Side-chain variants of a minibinder against the toxin RelE

The starting design is a 64-residue minibinder that lays three strands against the addiction module toxin RelE from Gammaproteobacteria, pairing one of them with a strand of the target. All structures described here, and every gain, loss or absence of change, are computed estimates and not measurements.

Target sequence: MKRNKVKLIAYAKIAFYIDEKNKDEILNFLKEKGKEKLQNILLRIKEKTATRNVYSSENYNDDIENVTAIKFKGKVFNNARIYCKDYYDNKLRIIVLSELLISKKQTKLTHKERNLINKVNDYDY

Starting binder sequence: MRKLKLTSVFAKKTKLKKGETVIAFLFFIQINNRLIILPMTFKTKAEGERFARRLRRKLKRLSQ

Co-folded model of the target and the binder:
Amino acid sequence: MKRNKVKLIAYAKIAFYIDEKNKDEILNFLKEKGKEKLQNILLRIKEKTATRNVYSSENYNDDIENVTAIKFKGKVFNNARIYCKDYYDNKLRIIVLSELLISKKQTKLTHKERNLINKVNDYDY
Amino acid sequence: MRKLKLTSVFAKKTKLKKGETVIAFLFFIQINNRLIILPMTFKTKAEGERFARRLRRKLKRLSQ
Repeated sequence: MKRNKVKLIAYAKIAFYIDEKNKDEILNFLKEKGKEKLQNILLRIKEKTATRNVYSSENYNDDIENVTAIKFKGKVFNNARIYCKDYYDNKLRIIVLSELLISKKQTKLTHKERNLINKVNDYDY
Repeated sequence: MRKLKLTSVFAKKTKLKKGETVIAFLFFIQINNRLIILPMTFKTKAEGERFARRLRRKLKRLSQ
């Protein structure tokens, strides 16, 4: 599946995008409850101080590349996740907020979660 | 004609390190149908707001 991207106008070394088709769902989650937490996590990613409890790889097998998750841990967020494509375009790091998992109830990786990770793995930005 | 605009801004006082307080901004920038998130920090809210005004003007010029 081909996905379009646009370069940032004035940006140093990392760019954050929201997937075009999923943006309304992701924006609605952010409007309701996730915005402050996202701000903190993106800042930590930019400064290379994010830990695995907020941002980590989701490459659960050798066929998955460059898939990560932003983790909204806690009952307030229902342990929501945003699965991301995290890759380099030349020297620019690009992170696309690609798919929202609105609630995670188990520590194990479920079929639904694998399906989302597989979809993000297949996205071409 | 391209659609370029600053659609929303979110700012919150935060601490980066023990004793260092900054104002963290998220700028949401629309480029046609796409949304870009630009996270930045500033020493004061006024500096962030000045940056937001400059960014808004630049996006308006580029959308012509």

On binder strand 3, L35 and I37 form backbone hydrogen bonds with target I18 and F16, I36 lies against target L8 and Y17, and P39 rests on target F16 and L42. On strand 2, binder A24 and L26 meet Q39 in a target helix. On strand 1, binder F10 covers target K35, E36 and Q39, and binder K12 forms a salt bridge with target E36. Each round makes one mutation in the current lead, the best design so far, and is judged against it.

In round 1, L26F brings a large predicted loss. The leucine on binder strand 2 sits against target Q39, whereas the phenylalanine variant cannot be placed reliably on the target. A rigid aromatic ring is probably too bulky for the space beside the helix.

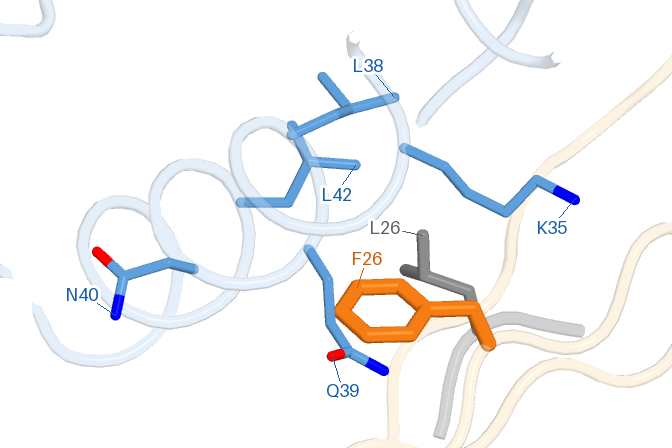
L26F laid onto the earlier design's pose near target L38, Q39 and L42, with the old side chain gray, the new one orange and target residues blue. Throughout, dashed lines are the polar contacts of just the one model drawn; only those that persist from model to model count as bonds in the text.

Round 2 tests I36A, and predicted affinity rises. The isoleucine on strand 3 touches target L8 and Y17; alanine keeps only Y17, and the salt bridge from binder K12 to target E36 also disappears. These losses do not explain the gain, although removing a branched side chain might ease the fit between the paired strands. I36A is carried forward.

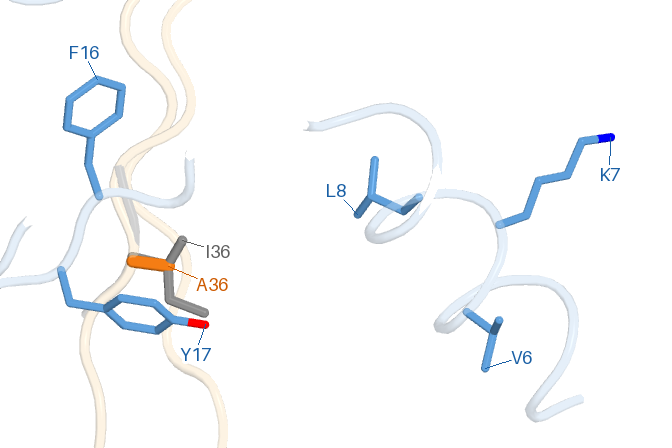
I36A, with target V6, L8, F16 and Y17.

A36K, in round 3, underperforms in silico. Lysine lies against target Y17 just as alanine does, so its long, charged side chain may add a cost in burial or lost flexibility without finding a new partner.

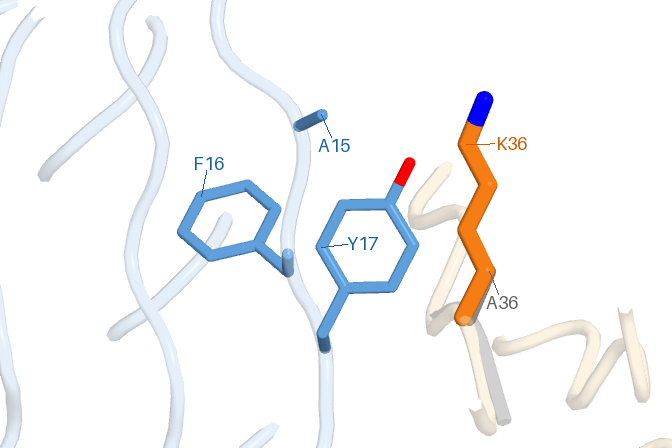
A36K beside target A15, F16 and Y17.

With A36R in round 4, predicted affinity is about unchanged. Arginine also rests on target Y17, but the pose shifts and binder P39 gains packing against target K46. That adjustment may offset the cost of a long side chain, so size alone does not govern this position. The current lead keeps alanine.

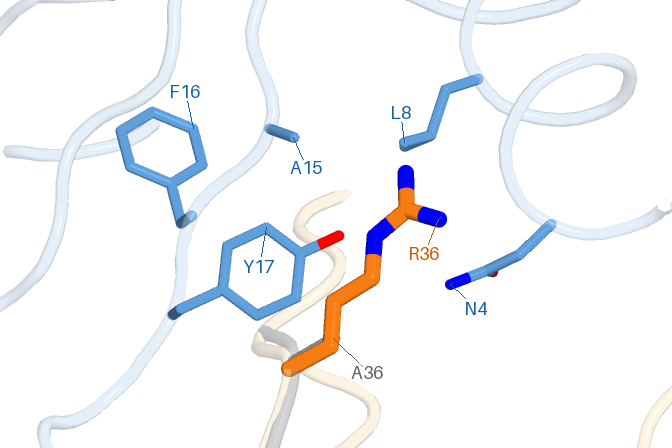
A36R among target N4, L8, F16 and Y17.

Round 5 introduces L16D, which is essentially neutral in silico. Neither leucine nor aspartate at this strand 1 position holds a steady contact with the target in this design, which plausibly accounts for the indifference. Leucine stays.

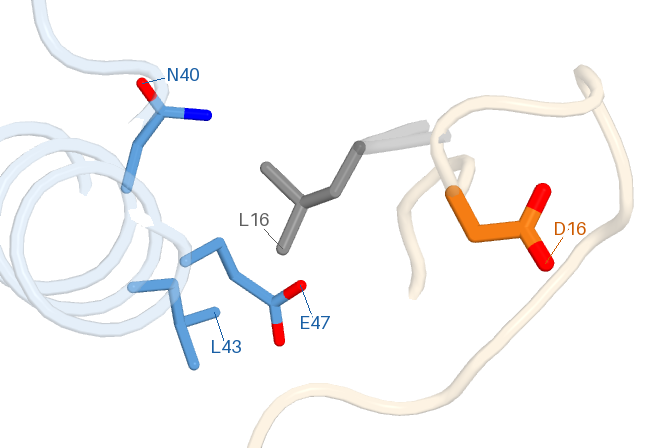
L16D, with target N40, L43 and E47.

In round 6, S8D yields a predicted gain. The serine on strand 1 has no lasting partner on the target, while aspartate forms a salt bridge with target K35. Binder L26 also gains contact with target L38, and binder Q30 hydrogen bonds to target K23. The new charge pair is the likeliest cause, and S8D joins I36A in the current lead.

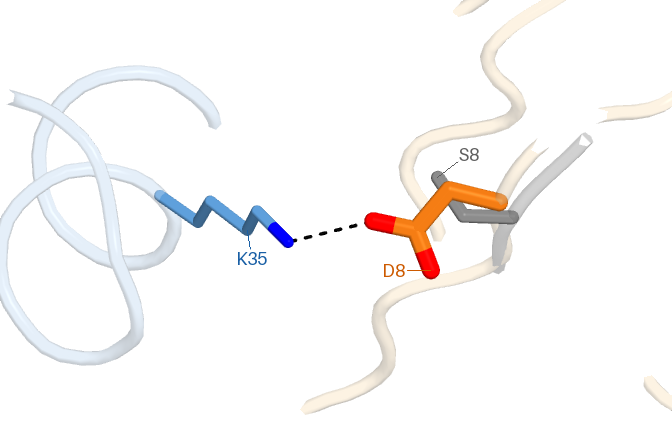
S8D and target K35.

Predicted affinity falls sharply with P39L in round 7. The proline on strand 3 nestles against target F16, L42 and L43, and its backbone hydrogen bonds to target K46. With leucine, no dependable binding pose emerges. Both residues are nonpolar, which suggests that this patch needs the compact ring of proline or its hold on the backbone.

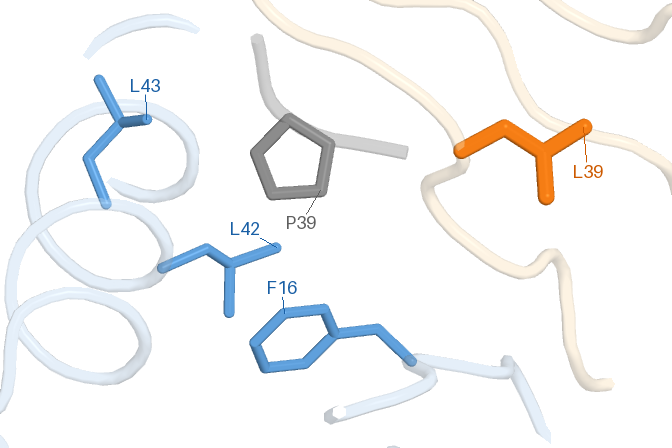
P39L laid onto the earlier design's pose, with target F16, L42 and L43.

R34F, in round 8, makes little predicted difference. The arginine on strand 3 leans on target Y17, and phenylalanine only grazes it. That contact appears to contribute little, and the mutation is not kept.

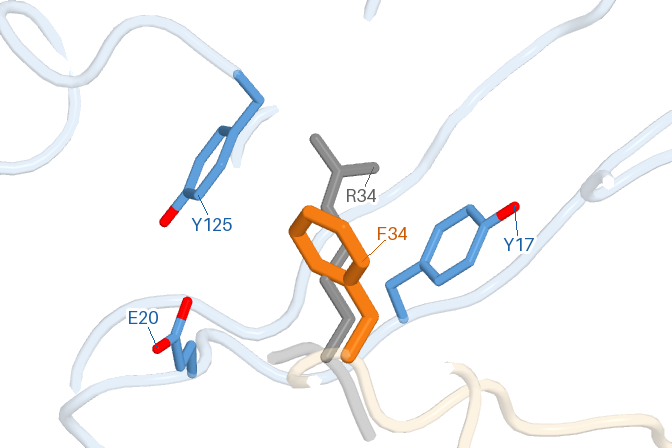
R34F near target Y17, E20 and Y125.

Round 9 tests A24L, which underperforms by a wide margin in silico. The alanine on strand 2 sits against target Q39 and hydrogen bonds to it through the backbone; the placement of the leucine variant is uncertain. Such a close approach probably leaves room for little more than a methyl group.

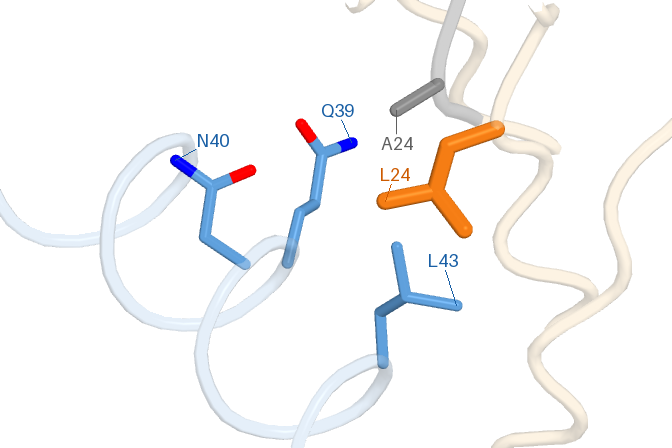
A24L, with target Q39, N40 and L43.

In round 10, L26Y gives a large predicted loss. Leucine now touches target L38 as well as Q39, and the tyrosine variant has no convincing pose. Taken with L26F, this suggests that the site excludes an aromatic ring whether or not it carries a hydroxyl.

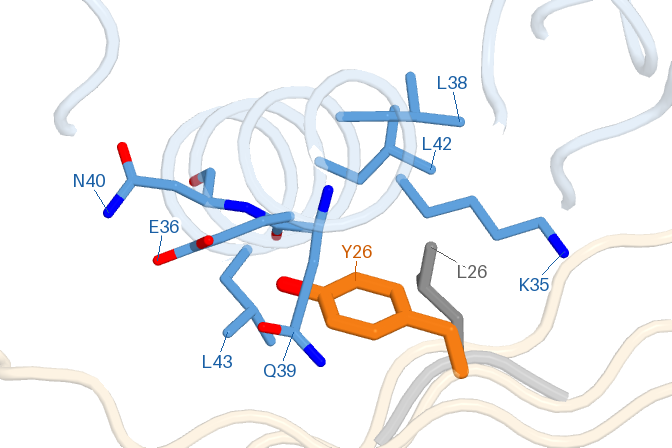
L26Y laid onto the earlier design's pose, with target K35, L38, Q39 and L42.

K12N, in round 11, outperforms the current lead in silico. The lysine on strand 1 by now merely rests against target E36, whereas asparagine both touches it and hydrogen bonds to it. Backbone hydrogen bonds appear from binder F10 to target Q39 and from binder K15 to target N40 and R44, although binder L26 leaves target L38 and binder R34 leaves target Y17. The shorter side chain may let strand 1 settle closer along the helix. K12N is carried forward with S8D and I36A.

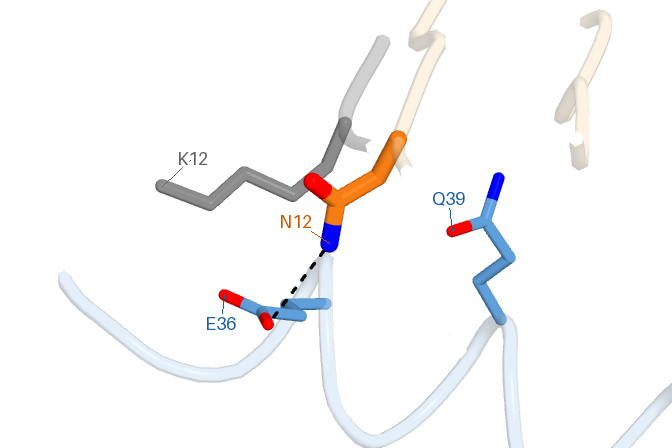
K12N beside target E36 and Q39.

Round 12 introduces N12H, and predicted affinity falls steeply. Histidine still touches target E36, but it also contacts target Q39 and moves its hydrogen bond there. The pose shifts, binder D8 loses its salt bridge with target K35, and binder F10 no longer packs against target E36 and Q39. The ring seems to make its own contacts at the expense of its neighbors.

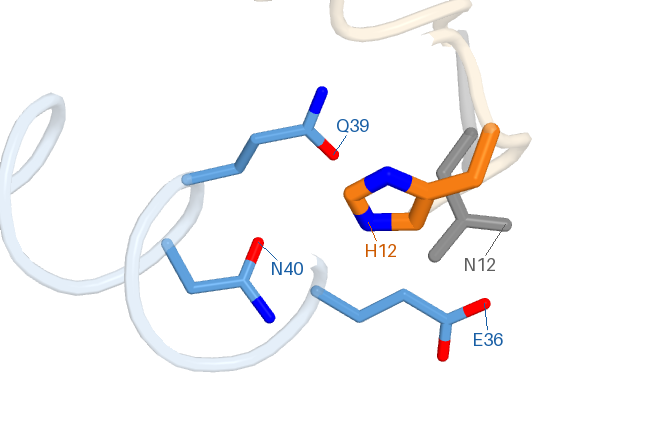
N12H, with target E36, Q39 and N40.

A large predicted loss follows L55N in round 13. The leucine, on the binder's helix, makes a hydrophobic contact with target L8 that polar asparagine does not sustain. Farther away, binder K15 loses its bonds to target N40 and R44, and binder L16 loses the contact it now has with target L43. Binder L55 may therefore help to hold the whole design in position.

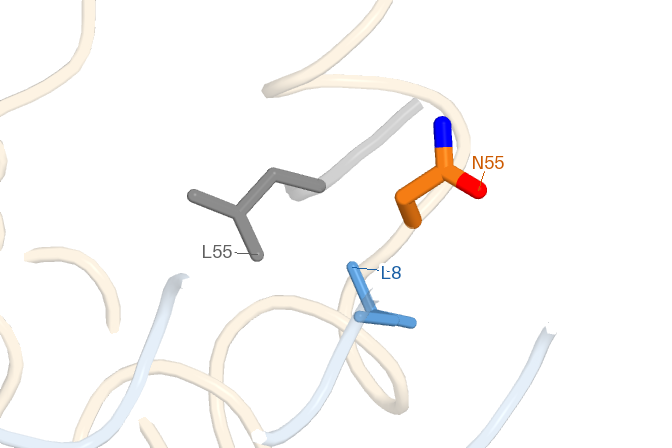
L55N and target L8.

In round 14, F10E underperforms in silico. The phenylalanine on strand 1 spans target K35, E36 and Q39. Glutamate keeps the backbone hydrogen bond to Q39 and adds a salt bridge to K35, but packs against K35 alone, and binder N12 loses its hydrogen bond to target E36. A charge pair apparently cannot replace the broad surface of the ring.

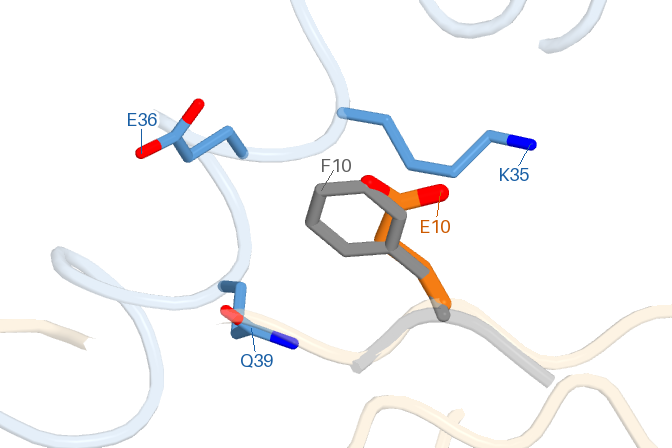
F10E, with target K35, E36 and Q39.

Round 15 tests F10D, and predicted affinity falls far below that of the current lead. Like glutamate, aspartate pairs with target K35 and retains the backbone bond to target Q39 while giving up the ring's packing on E36 and Q39. Its shorter reach may matter, but the contacts do not explain the larger loss.

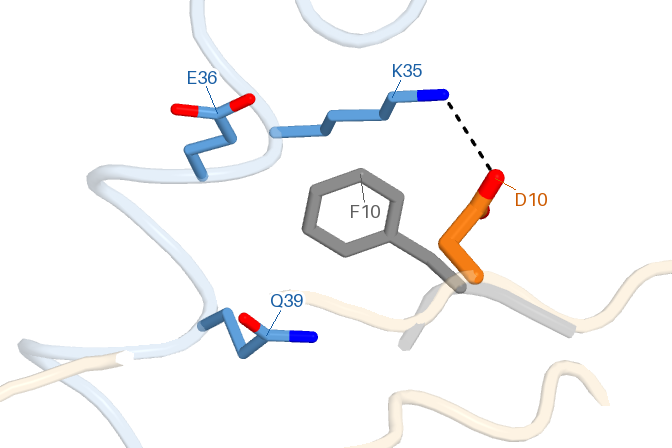
F10D, with target K35, E36 and Q39.

M40K, in round 16, produces a large predicted loss. The methionine on strand 3 only brushes target L43, and lysine has no stable target contact. Binder D8 switches its salt bridge from target K35 to K31, and binder F10 gains target K31 while losing its packing on E36 and Q39. Methionine may support the binder's shape or seating in a way that a charged residue cannot.

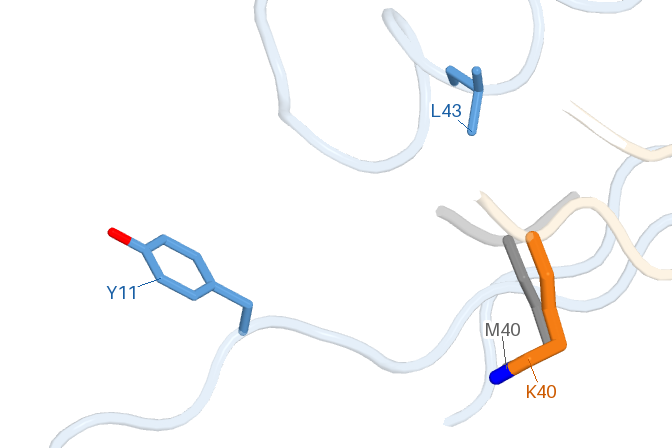
M40K near target Y11 and L43.

Round 17 applies L16D to the current lead, and the variant strongly underperforms in silico. Leucine here lies against target L43, while aspartate makes only glancing contact with target E47, a like charge. Binder D8 loses its salt bridge, and binder F10 its packing on target E36 and Q39. The same mutation is neutral in round 5, probably because the leucine in that design has no steady contact to lose.

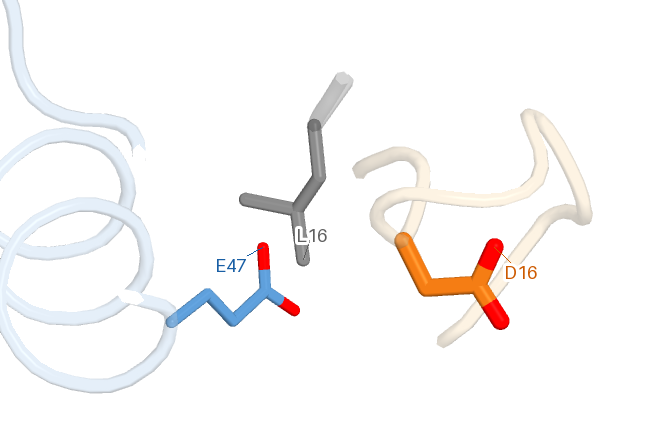
L16D near target E47, with the old binder laid onto the new pose.

With N12R in round 18, predicted affinity falls. Arginine replaces the hydrogen bond to target E36 with a salt bridge, but binder T14 loses its hydrogen bond to target N40, and binder K15 its bonds to target N40 and R44. As with lysine, a long side chain here may keep the rest of strand 1 away from the helix despite the complementary charge.

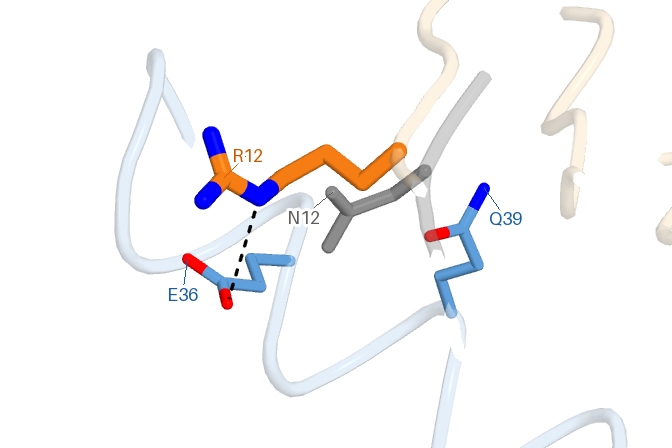
N12R beside target E36 and Q39.

In round 19, L16N leads to a large predicted loss. Asparagine gives up the leucine's contact with target L43 and scarcely reaches target E47. Binder K17 gains contacts with E47, but binder D8 and F10 suffer the same losses as in round 17. Because asparagine is uncharged, the missing hydrophobic contact is a likelier explanation for both results than charge repulsion.

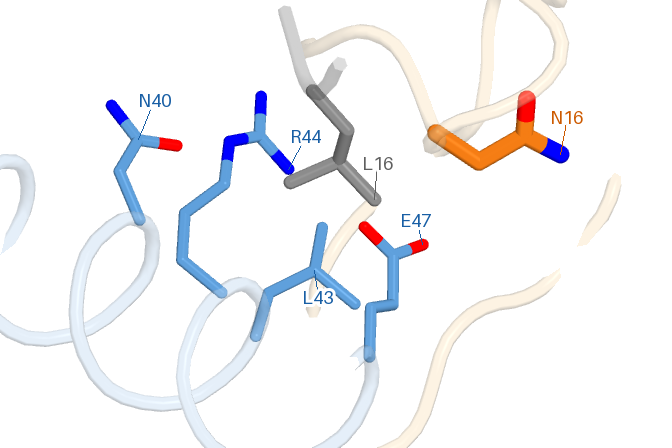
L16N among target N40, L43, R44 and E47.

The best design overall is the one from round 11, which carries S8D, K12N and I36A. It far outperforms the starting design in silico, and its interface is predicted with confidence.

Final binder sequence: MRKLKLTDVFANKTKLKKGETVIAFLFFIQINNRLAILPMTFKTKAEGERFARRLRRKLKRLSQ

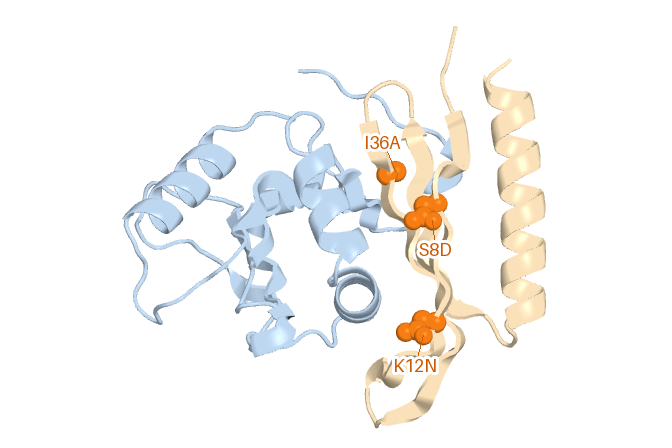
The final complex, with the target pale blue, the binder pale orange and the side chains that differ from the start as orange spheres.

Against RelE, the predictions favor a binder that pairs with the target strand at F16 and I18 while fitting closely along the helix around target Q39. Binder L35 and I37 supply the backbone pairing, although neither is varied here. Between them, alanine at position 36 is preferred to isoleucine or lysine, with arginine about equal. The close fit favors compact side chains, namely binder A24 and L26 against target Q39, and binder P39 against target F16, L42 and L43.

Along binder strand 1, the predictions favor an acidic residue at position 8 for target K35, an aromatic ring at 10 across target K35, E36 and Q39, a short amide at 12 for target E36, and a hydrophobic side chain at 16 once it reaches target L43. They also favor keeping binder M40 and L55 nonpolar. The changes to avoid, by the same estimates, are added bulk at binder positions 24, 26 and 39, polar replacements at 16, 40 and 55, histidine at 12, and salt bridges at 10 or 12 that come at the cost of packing or neighboring hydrogen bonds.